Biochemist: The target is a bacterial type II toxin-antitoxin system toxin of the RelE/ParE family, and the binder is a nanobody. Both chains are numbered sequentially from their first residue.
Target sequence: MLRASVSNSARRFVESREPKHRRQILNKILSLCQNPTPADSQPLKGTQLGERRATVGEYRIIYWVVQSEEEGLPDILYVGGIGKRNDDEVYRRFAR
Starting nanobody: QVQLQESGGGLVQAGGSLRLSCAASGSISDFFTLDWDRQAPGKQRELVATIFSDDVTDYADSVKGRFTISRDNAKNTVYLQMNSLKPEDTAVYYCNARKVVSPRKLVYYWGQGTQVTVSS

Predicted starting complex, target first:
Amino acid sequence: MLRASVSNSARRFVESREPKHRRQILNKILSLCQNPTPADSQPLKGTQLGERRATVGEYRIIYWVVQSEEEGLPDILYVGGIGKRNDDEVYRRFAR
Amino acid sequence: QVQLQESGGGLVQAGGSLRLSCAASGSISDFFTLDWDRQAPGKQRELVATIFSDDVTDYADSVKGRFTISRDNAKNTVYLQMNSLKPEDTAVYYCNARKVVSPRKLVYYWGQGTQVTVSS
Repeated sequence: MLRASVSNSARRFVESREPKHRRQILNKILSLCQNPTPADSQPLKGTQLGERRATVGEYRIIYWVVQSEEEGLPDILYVGGIGKRNDDEVYRRFAR
Repeated sequence: QVQLQESGGGLVQAGGSLRLSCAASGSISDFFTLDWDRQAPGKQRELVATIFSDDVTDYADSVKGRFTISRDNAKNTVYLQMNSLKPEDTAVYYCNARKVVSPRKLVYYWGQGTQVTVSS
């Protein structure tokens, strides 16, 4: 099982959501830690970190796995960005 | 560099309670996710509890309903309230956090741990 971490921008986005939507997003992040490649996840094209996108409600999560520097410690599910599904700006920061 | 320090461990009889504290030398508001882990002698370290926000937490099945993780950002402290303790809960308990230092590199921060011993 992966351990979660989030970028500062993703954190600010989540913290600005109403409580119900914040819980939805964070629970999706927990589920991605158990399975980072669920059926609703797609790799992003033209990126170099193995970035993927997944959907939760009206939101899109951009994330990738970061390998732990120490053997025996879990790898990290890193959430690089979160935005509304119709907001391509979050996607553009990662897709080139 | 942030340092984490656990306290509150000790010897307790089965059925008892303990509250562990994890104090940070820097602001814990920089860490969105904070965890408690434990390691018993001869066993692998295991995740016990995770906190994202006060209302989004996750627990190992073995401690659900007995343990509660919480955080106080003003005091830069994470807590683990442990109730209905069992001998199987005997372990060194560690808090940990993670910080991104580059897009491909995360650094784990761990405390030195606090011993919890539950006698029958």
No laboratory has tested any of this: the structures are computed, and each effect is called from a prediction model's own score for the interface. The first variant makes two changes, F32->L in CDR1 and F52->L in CDR2. Both swap an aromatic ring for a smaller greasy chain. How does it compare with the starting design?

Structural biologist: It is superior by the score, so both changes are carried forward and this becomes the baseline. F32 lies against the target's V6, R11, E15 and L26; L32 keeps all but E15. F52 covers the target's A4, L26, I29 and L30, and L52 gives up only A4. Nearby, the binder's D30 gains a salt bridge with the target's R11, and T33 gains a side-chain H-bond to the backbone of A4. Leucine probably suits this greasy surface because it stays hydrophobic with less bulk, but the two changes came together, so neither can be credited alone.

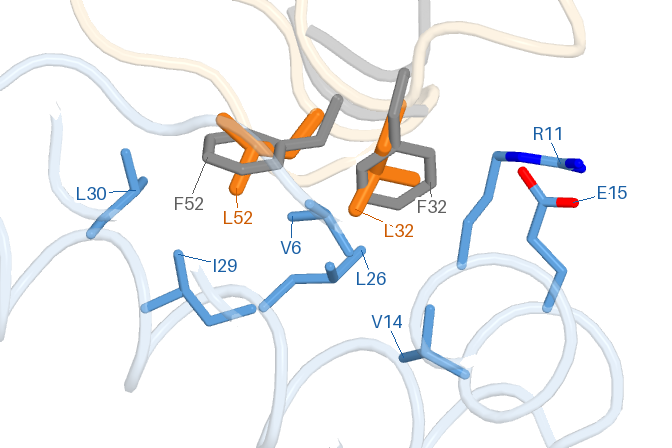
Close-up of F32->L and F52->L, with the old side chains gray, the new ones orange and the target's V6, R11, V14, E15, L26, I29 and L30 blue. Each close-up shows one of several predicted models, with close polar atoms joined by dashes; the text counts only contacts that most of the models share.

Biochemist: Next, T33->Y in CDR1 with V56->N in CDR2. One adds a large ring, the other trades a greasy side chain for a polar one.

Structural biologist: This variant falls far behind in the prediction, and the baseline stays. The model no longer settles on a dependable docked arrangement, so there are no new contacts to interpret. In the baseline, T33 sits against the target's A4 and bonds to its backbone, while V56 covers R23, L26, N27 and L30. One inference is that tyrosine is too big for the space beside A4, and that asparagine is too polar next to L26 and L30. The pair doesn't show which change matters more.

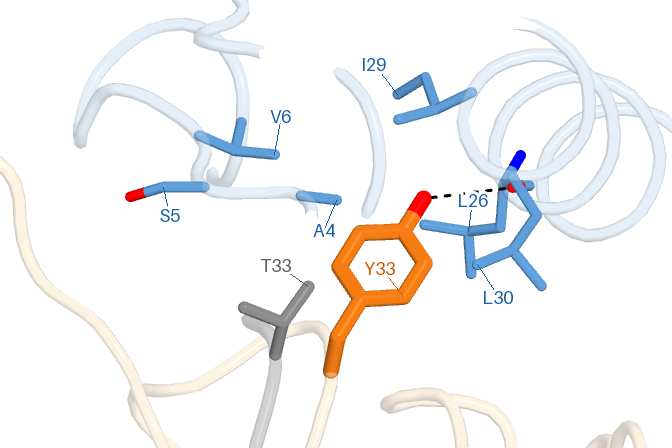
Close-up of T33->Y beside the target's A4, S5, V6, L26, I29 and L30.

Biochemist: Now three changes in CDR3: R98->T, L106->V and Y108->F. What happens when all three side chains are trimmed?

Structural biologist: It underperforms badly in silico, again without a trustworthy pose, and the baseline is kept. R98 normally lies along the target's R3 and I76 and bonds to the backbone of A4, despite the like charge of R3. L106 covers V66 and I76. Y108 rests on L73 and I76, and its side chain bonds to the backbone of P74. Phenylalanine keeps the ring of Y108 but has no hydroxyl for that bond, and threonine is far shorter than arginine. Those losses may add up, though the variant cannot rank them.

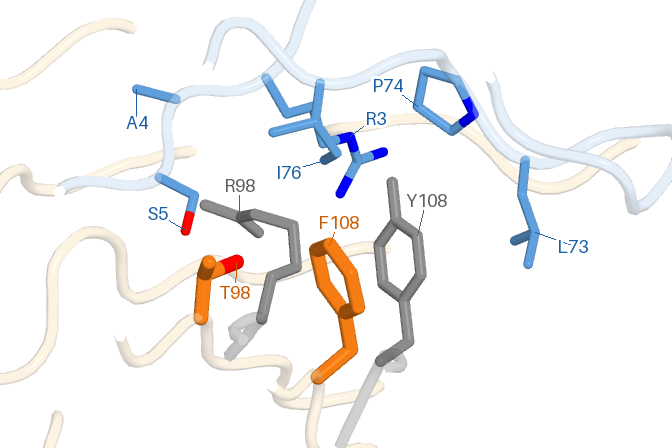
Close-up of R98->T and Y108->F, with the variant laid onto the earlier design's pose, near the target's R3, A4, S5, L73, P74 and I76.

Biochemist: What if position 98 keeps its positive charge? This variant has R98->K, plus K105->Q a little further along CDR3.

Structural biologist: It scores far below the baseline, which remains in place, and the docking is again unreliable. K105 only grazes the target's V66, so R98 is the likelier source of trouble, though that isn't proven. If so, positive charge alone is not enough there. Lysine lacks arginine's broad, flat end group, which may matter for lying along R3 and I76 while bonding to the backbone of A4.

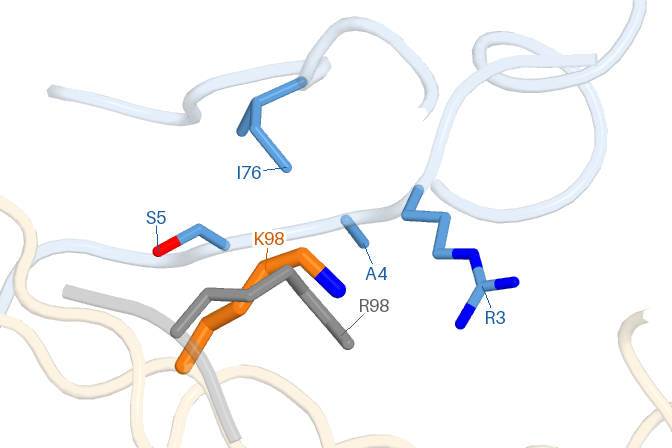
Close-up of R98->K, with the variant laid onto the earlier design's pose, near the target's R3, A4, S5 and I76.

Biochemist: The next variant puts polar groups at two greasy positions, L52->N in CDR2 and L106->S in CDR3, and repeats Y108->F.

Structural biologist: A large predicted loss, so none of it is carried forward. The model offers no dependable pose. L52 lies over the target's L26, I29 and L30, and L106 over V66 and I76. Asparagine and serine would both put polar groups against largely hydrophobic surface, a plausible reason for the drop. Y108->F also removes the hydroxyl that reaches the backbone of P74, so the blame can't be divided.

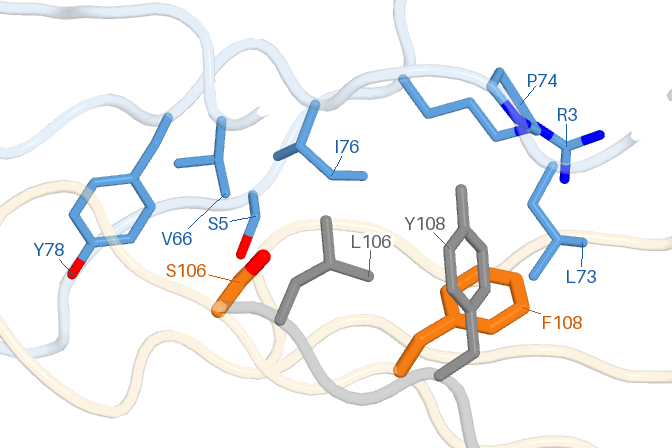
Close-up of L106->S and Y108->F, with the variant laid onto the earlier design's pose, near the target's R3, S5, V66, L73, P74, I76 and Y78.

Biochemist: Here two acids are lengthened, D35->E in CDR1 and D55->E in CDR2, and D58->W places a large ring in CDR2.

Structural biologist: It comes out level with the baseline by the score, so the baseline stands. E35 keeps the salt bridge with the target's R3, and E55 keeps the one with R23. D58 only brushes M1, L30 and Q34, whereas W58 sits firmly on M1 and L30. Against that, T33 loses its packing on A4, and V100 in CDR3 loses V66. The gains and losses may simply cancel.

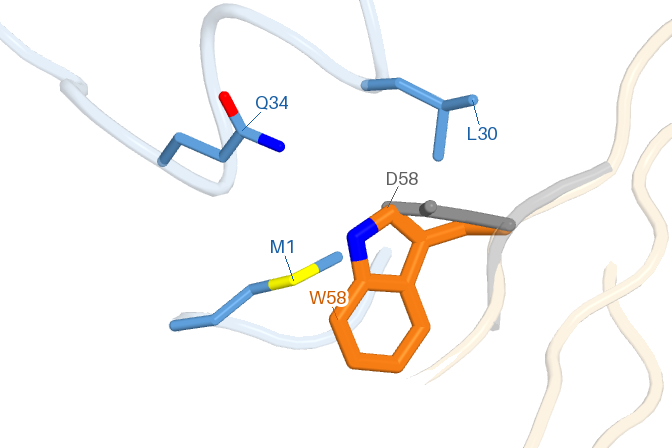
Close-up of D58->W near the target's M1, L30 and Q34.

Biochemist: Then D30->Y in CDR1, L52->F in CDR2 and R98->K in CDR3. The middle one restores the starting residue.

Structural biologist: It is far inferior by the score, with no settled pose, and is not adopted. In the baseline, D30 has a salt bridge with the target's R11 as well as a backbone H-bond to it, and tyrosine cannot supply the charge. F52 was workable in the starting design, so it seems unlikely to explain so large a drop by itself. R98->K is now in two variants that fail heavily, which raises suspicion without isolating it.

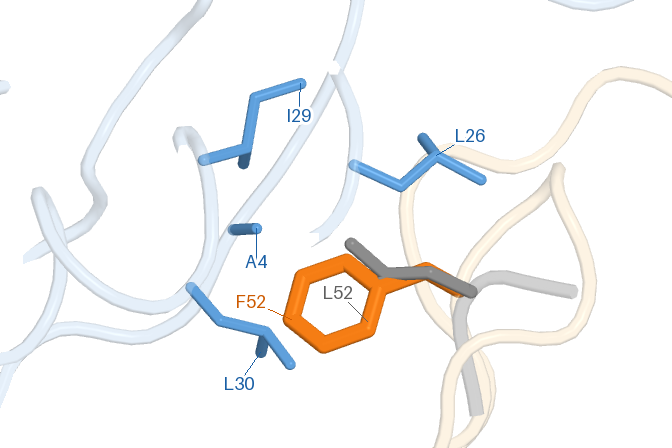
Close-up of L52->F, with the variant laid onto the earlier design's pose, near the target's A4, L26, I29 and L30.

Biochemist: Two charges go next: D55->N in CDR2 and R104->L in CDR3.

Structural biologist: This one scores below the baseline, a plain loss but not a collapse, and the baseline holds. D55 has a salt bridge with the target's R23; neutral N55 holds no steady contact. R104 bonds to the backbone of Q48 and rests on L49, and L104 keeps only the L49 contact. The neighbouring D54 does pick up a salt bridge with R22, but V100 loses V66 and Y108 loses I76. The lost charge pairing and H-bond probably outweigh what D54 gains.

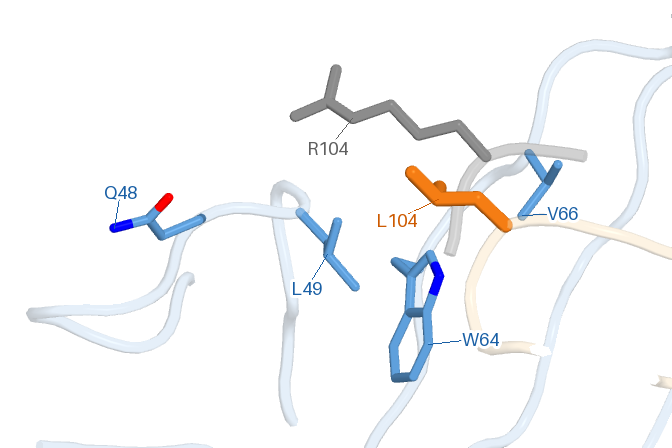
Close-up of R104->L near the target's Q48, L49, W64 and V66.

Biochemist: Back to CDR1 with L32->Y, joined by N96->K at the start of CDR3.

Structural biologist: It falls far behind in the prediction, and the baseline is unchanged. No dependable pose emerges. L32 sits among the target's V6, R11 and L26, where tyrosine is larger and more polar. N96 just touches R3, so lysine would bring a positive charge towards another one. Either could hurt, and the contacts can't separate them.

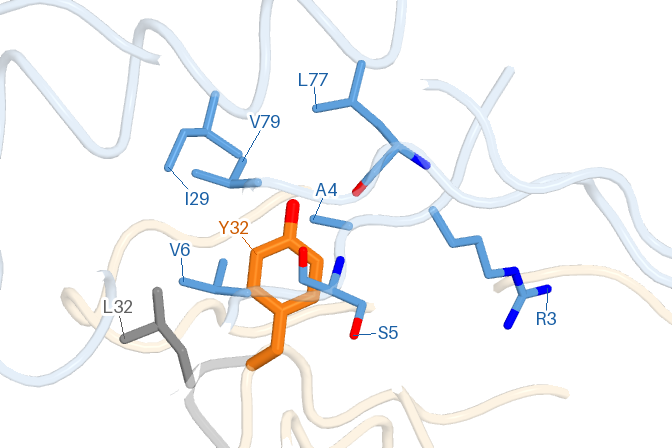
Close-up of L32->Y, with the variant laid onto the earlier design's pose, near the target's R3, A4, S5, V6, I29, L77 and V79.

Biochemist: What about D55->K, which reverses a charge in CDR2, with V100->N in CDR3?

Structural biologist: It underperforms by a wide margin in silico, so neither change is kept. K55 gives up the salt bridge with the target's R23 and ends up against R22, positive beside positive. N100 gains an H-bond to Y78 but loses V66. D30 also loses its salt bridge with R11, and R98 its packing on R3. Repulsion at position 55 is a reasonable inference for part of the loss.

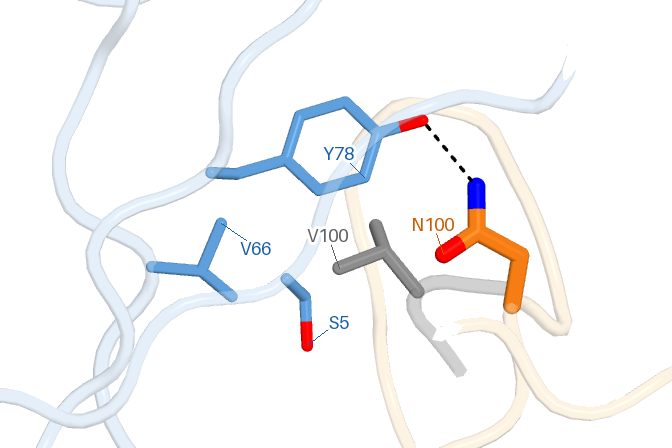
Close-up of V100->N near the target's S5, V66 and Y78.

Biochemist: Two larger side chains in CDR2 now, D55->W and D58->R.

Structural biologist: A predicted loss of moderate size, and the baseline stays. W55 still lies on the target's R23 but without the salt bridge. R58 improves its own contacts, resting on M1 and L30 and bonding to the backbone of L30. V100 loses V66. The missing charge pair at 55 may cost more than R58 returns, though the contacts alone don't settle it.

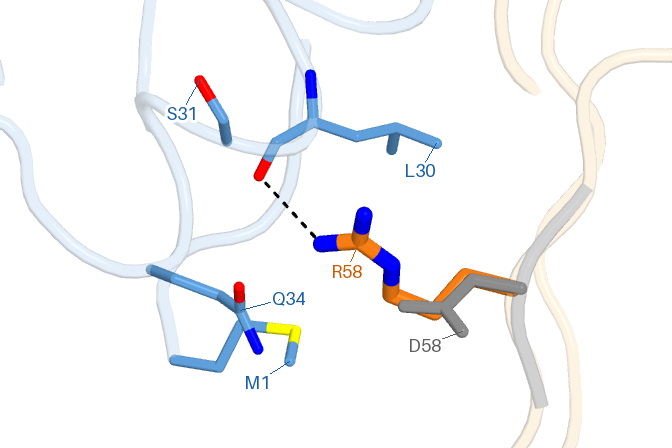
Close-up of D58->R near the target's M1, L30, S31 and Q34.

Biochemist: The next variant brings in two charged side chains, T33->K in CDR1 and S53->E in CDR2.

Structural biologist: It scores far below the baseline, which is retained, and the model can't place it reliably. T33 is small, tucked against the target's A4 and bonded to its backbone. Lysine is long and charged, probably a poor replacement in that spot. S53 only skims L26, where glutamate would set a charge beside a greasy residue. The two effects remain tangled.

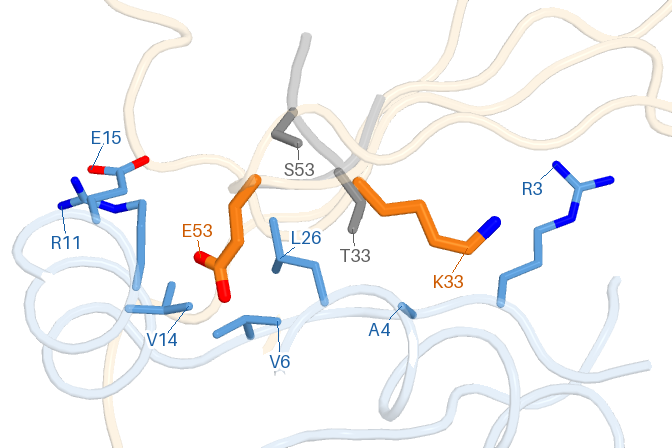
Close-up of T33->K and S53->E, with the variant laid onto the earlier design's pose, near the target's R3, A4, V6, R11, V14, E15 and L26.

Biochemist: Both CDR2 acids are replaced again, this time by D55->I and D58->N.

Structural biologist: It comes out ahead in the prediction, and both changes are carried into a new baseline. I55 loses the salt bridge with the target's R23, yet it covers R22, R23 and L26, and its backbone bonds to R23. N58 rests on L30, which D58 only grazed. Some contacts from L52 and V56 disappear. A likely reason is that isoleucine makes up for the lost charge with greasy contact, including L26, which W55 did not reach. The share owed to N58 is unknown.

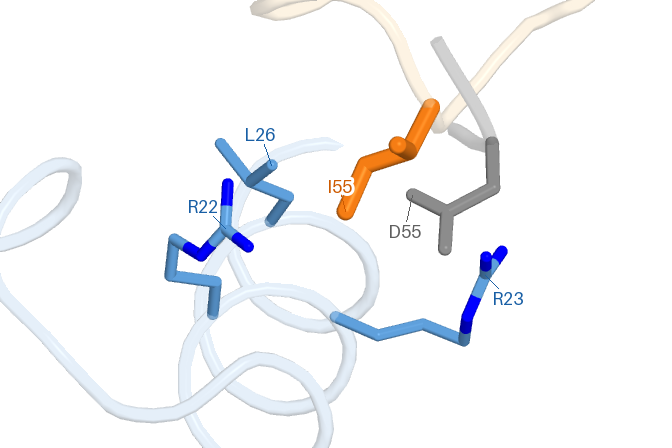
Close-up of D55->I near the target's R22, R23 and L26.

Biochemist: From that baseline, L32->D in CDR1 comes with S53->N and N58->L in CDR2.

Structural biologist: It is far inferior by the score, and the baseline stands. L32 now covers the target's V6, R11, V14, E15 and L26, but D32 merely grazes S5, V6 and Y78. N53 gains an H-bond to E15, and L58 moves from L30 to L26. D30 loses its links to R11, and T33 its bond to the backbone of A4. A charged aspartate is probably a poor match for the greasy surface that L32 covers, and the new polar contacts don't make up for it.

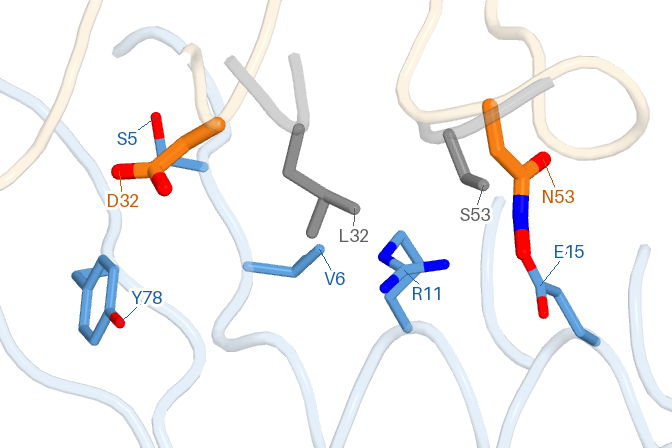
Close-up of L32->D and S53->N, with the old binder laid onto the new pose, near the target's S5, V6, R11, E15 and Y78.

Biochemist: Then L52->S and I55->L in CDR2, with N96->S in CDR3.

Structural biologist: A large predicted loss, with no reliable pose, so nothing is carried forward. L52 rests on the target's L26 and I29, and serine is too small and polar to replace that greasy cover, which may be the main problem. I55->L is a mild change on paper, and N96 hardly meets R3, but neither is cleared by this result.

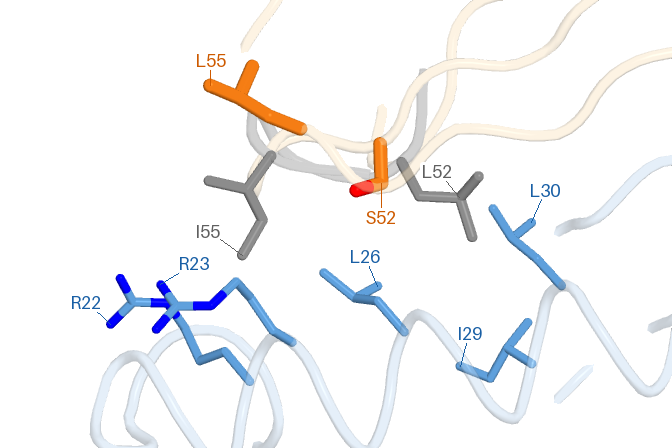
Close-up of L52->S and I55->L near the target's R22, R23, L26, I29 and L30.

Biochemist: Three changes add greasy bulk: V56->I and T57->I in CDR2, and V100->I in CDR3.

Structural biologist: It falls far behind in the prediction, and the baseline remains. The whole binder shifts on the target. I56 moves from L26 and N27 to V14, E15 and L26, while I100 still rests on Y78. D30 loses both links to R11. The extra bulk may not fit the earlier arrangement, but the contacts don't show which isoleucine causes the shift.

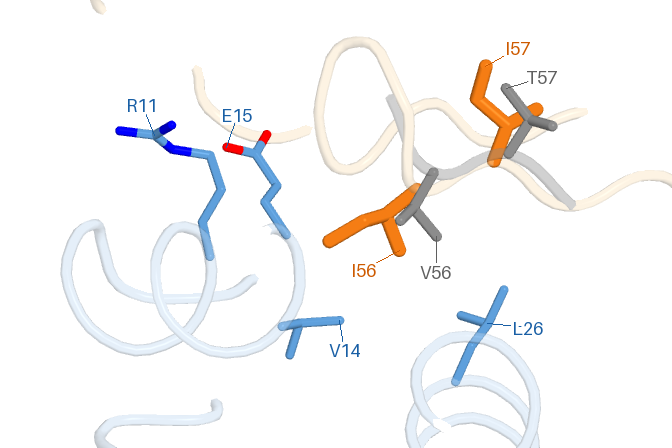
Close-up of V56->I and T57->I, with the old binder laid onto the new pose, near the target's R11, V14, E15 and L26.

Biochemist: The last variant combines D30->Y in CDR1, N58->H in CDR2 and L106->P in CDR3.

Structural biologist: It outperforms the baseline in silico, and all three changes are kept. Y30 gives up the salt bridge with the target's R11 and only grazes N8 and R11. H58 reaches M1 as well as L30. P106 keeps V66, swaps I76 for E69, and remains nonpolar. Around them, L47 meets M1, V100 regains V66, and the backbone of R98 bonds to S5. These added contacts plausibly outweigh the lost salt bridge, but no single change can claim the gain.

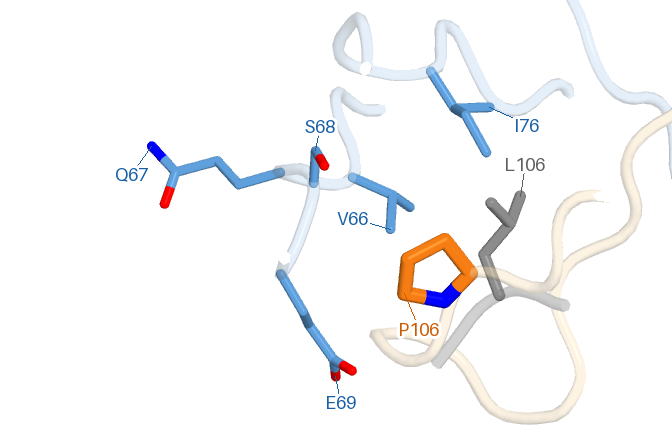
Close-up of L106->P near the target's V66, Q67, S68, E69 and I76.

Biochemist: So which design finishes on top?

Structural biologist: This last one. It scores far above the starting design, with a confidently predicted interface, and differs from it by D30->Y, F32->L, F52->L, D55->I, D58->H and L106->P.
Final nanobody: QVQLQESGGGLVQAGGSLRLSCAASGSISYFLTLDWDRQAPGKQRELVATILSDIVTHYADSVKGRFTISRDNAKNTVYLQMNSLKPEDTAVYYCNARKVVSPRKPVYYWGQGTQVTVSS

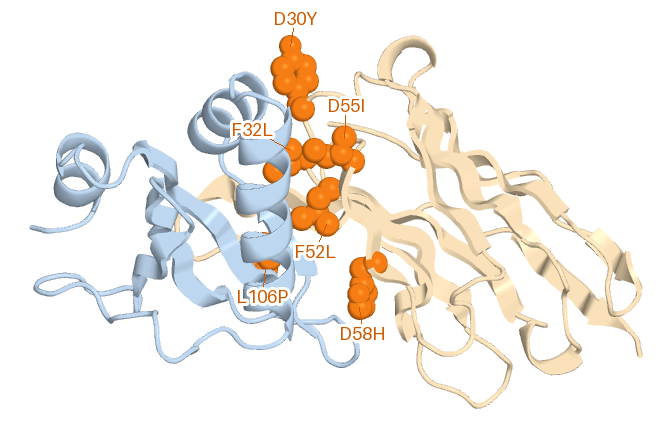
The whole final complex, with the target pale blue, the binder pale orange and the side chains that differ from the start shown as orange spheres.

Biochemist: What does this target want from a binder?

Structural biologist: The predictions favor a greasy centre with polar anchors around it. Leucines at 32 and 52 cover the target's V6, L26, I29 and L30; polar or charged replacements there appear only in variants that lose heavily. Position 55 favors isoleucine over R22, R23 and L26. An acid paired with R23 is workable, while asparagine, lysine and tryptophan all sit in losing variants. Position 58 does best with a side chain that reaches M1 and L30, as histidine does, though contact there didn't rescue R58.

Around that centre, T33 should probably stay small, beside A4. D35 and D37 pair with R3, and glutamate at 35 keeps its bridge. In CDR3, R98 looks hard to replace, even by lysine, and Y108 seems to need its hydroxyl, but both were only changed alongside other residues. V100 covers V66, I76 and Y78, and P106 adds nonpolar contact at V66.

What to avoid is new positive charge facing the target's arginines, polar groups over its greasy patch, and added bulk where the fit is already close, as at 33 and perhaps 56. Most changes were tested in groups, so these are leanings from predictions, and whether the final design binds is still unknown.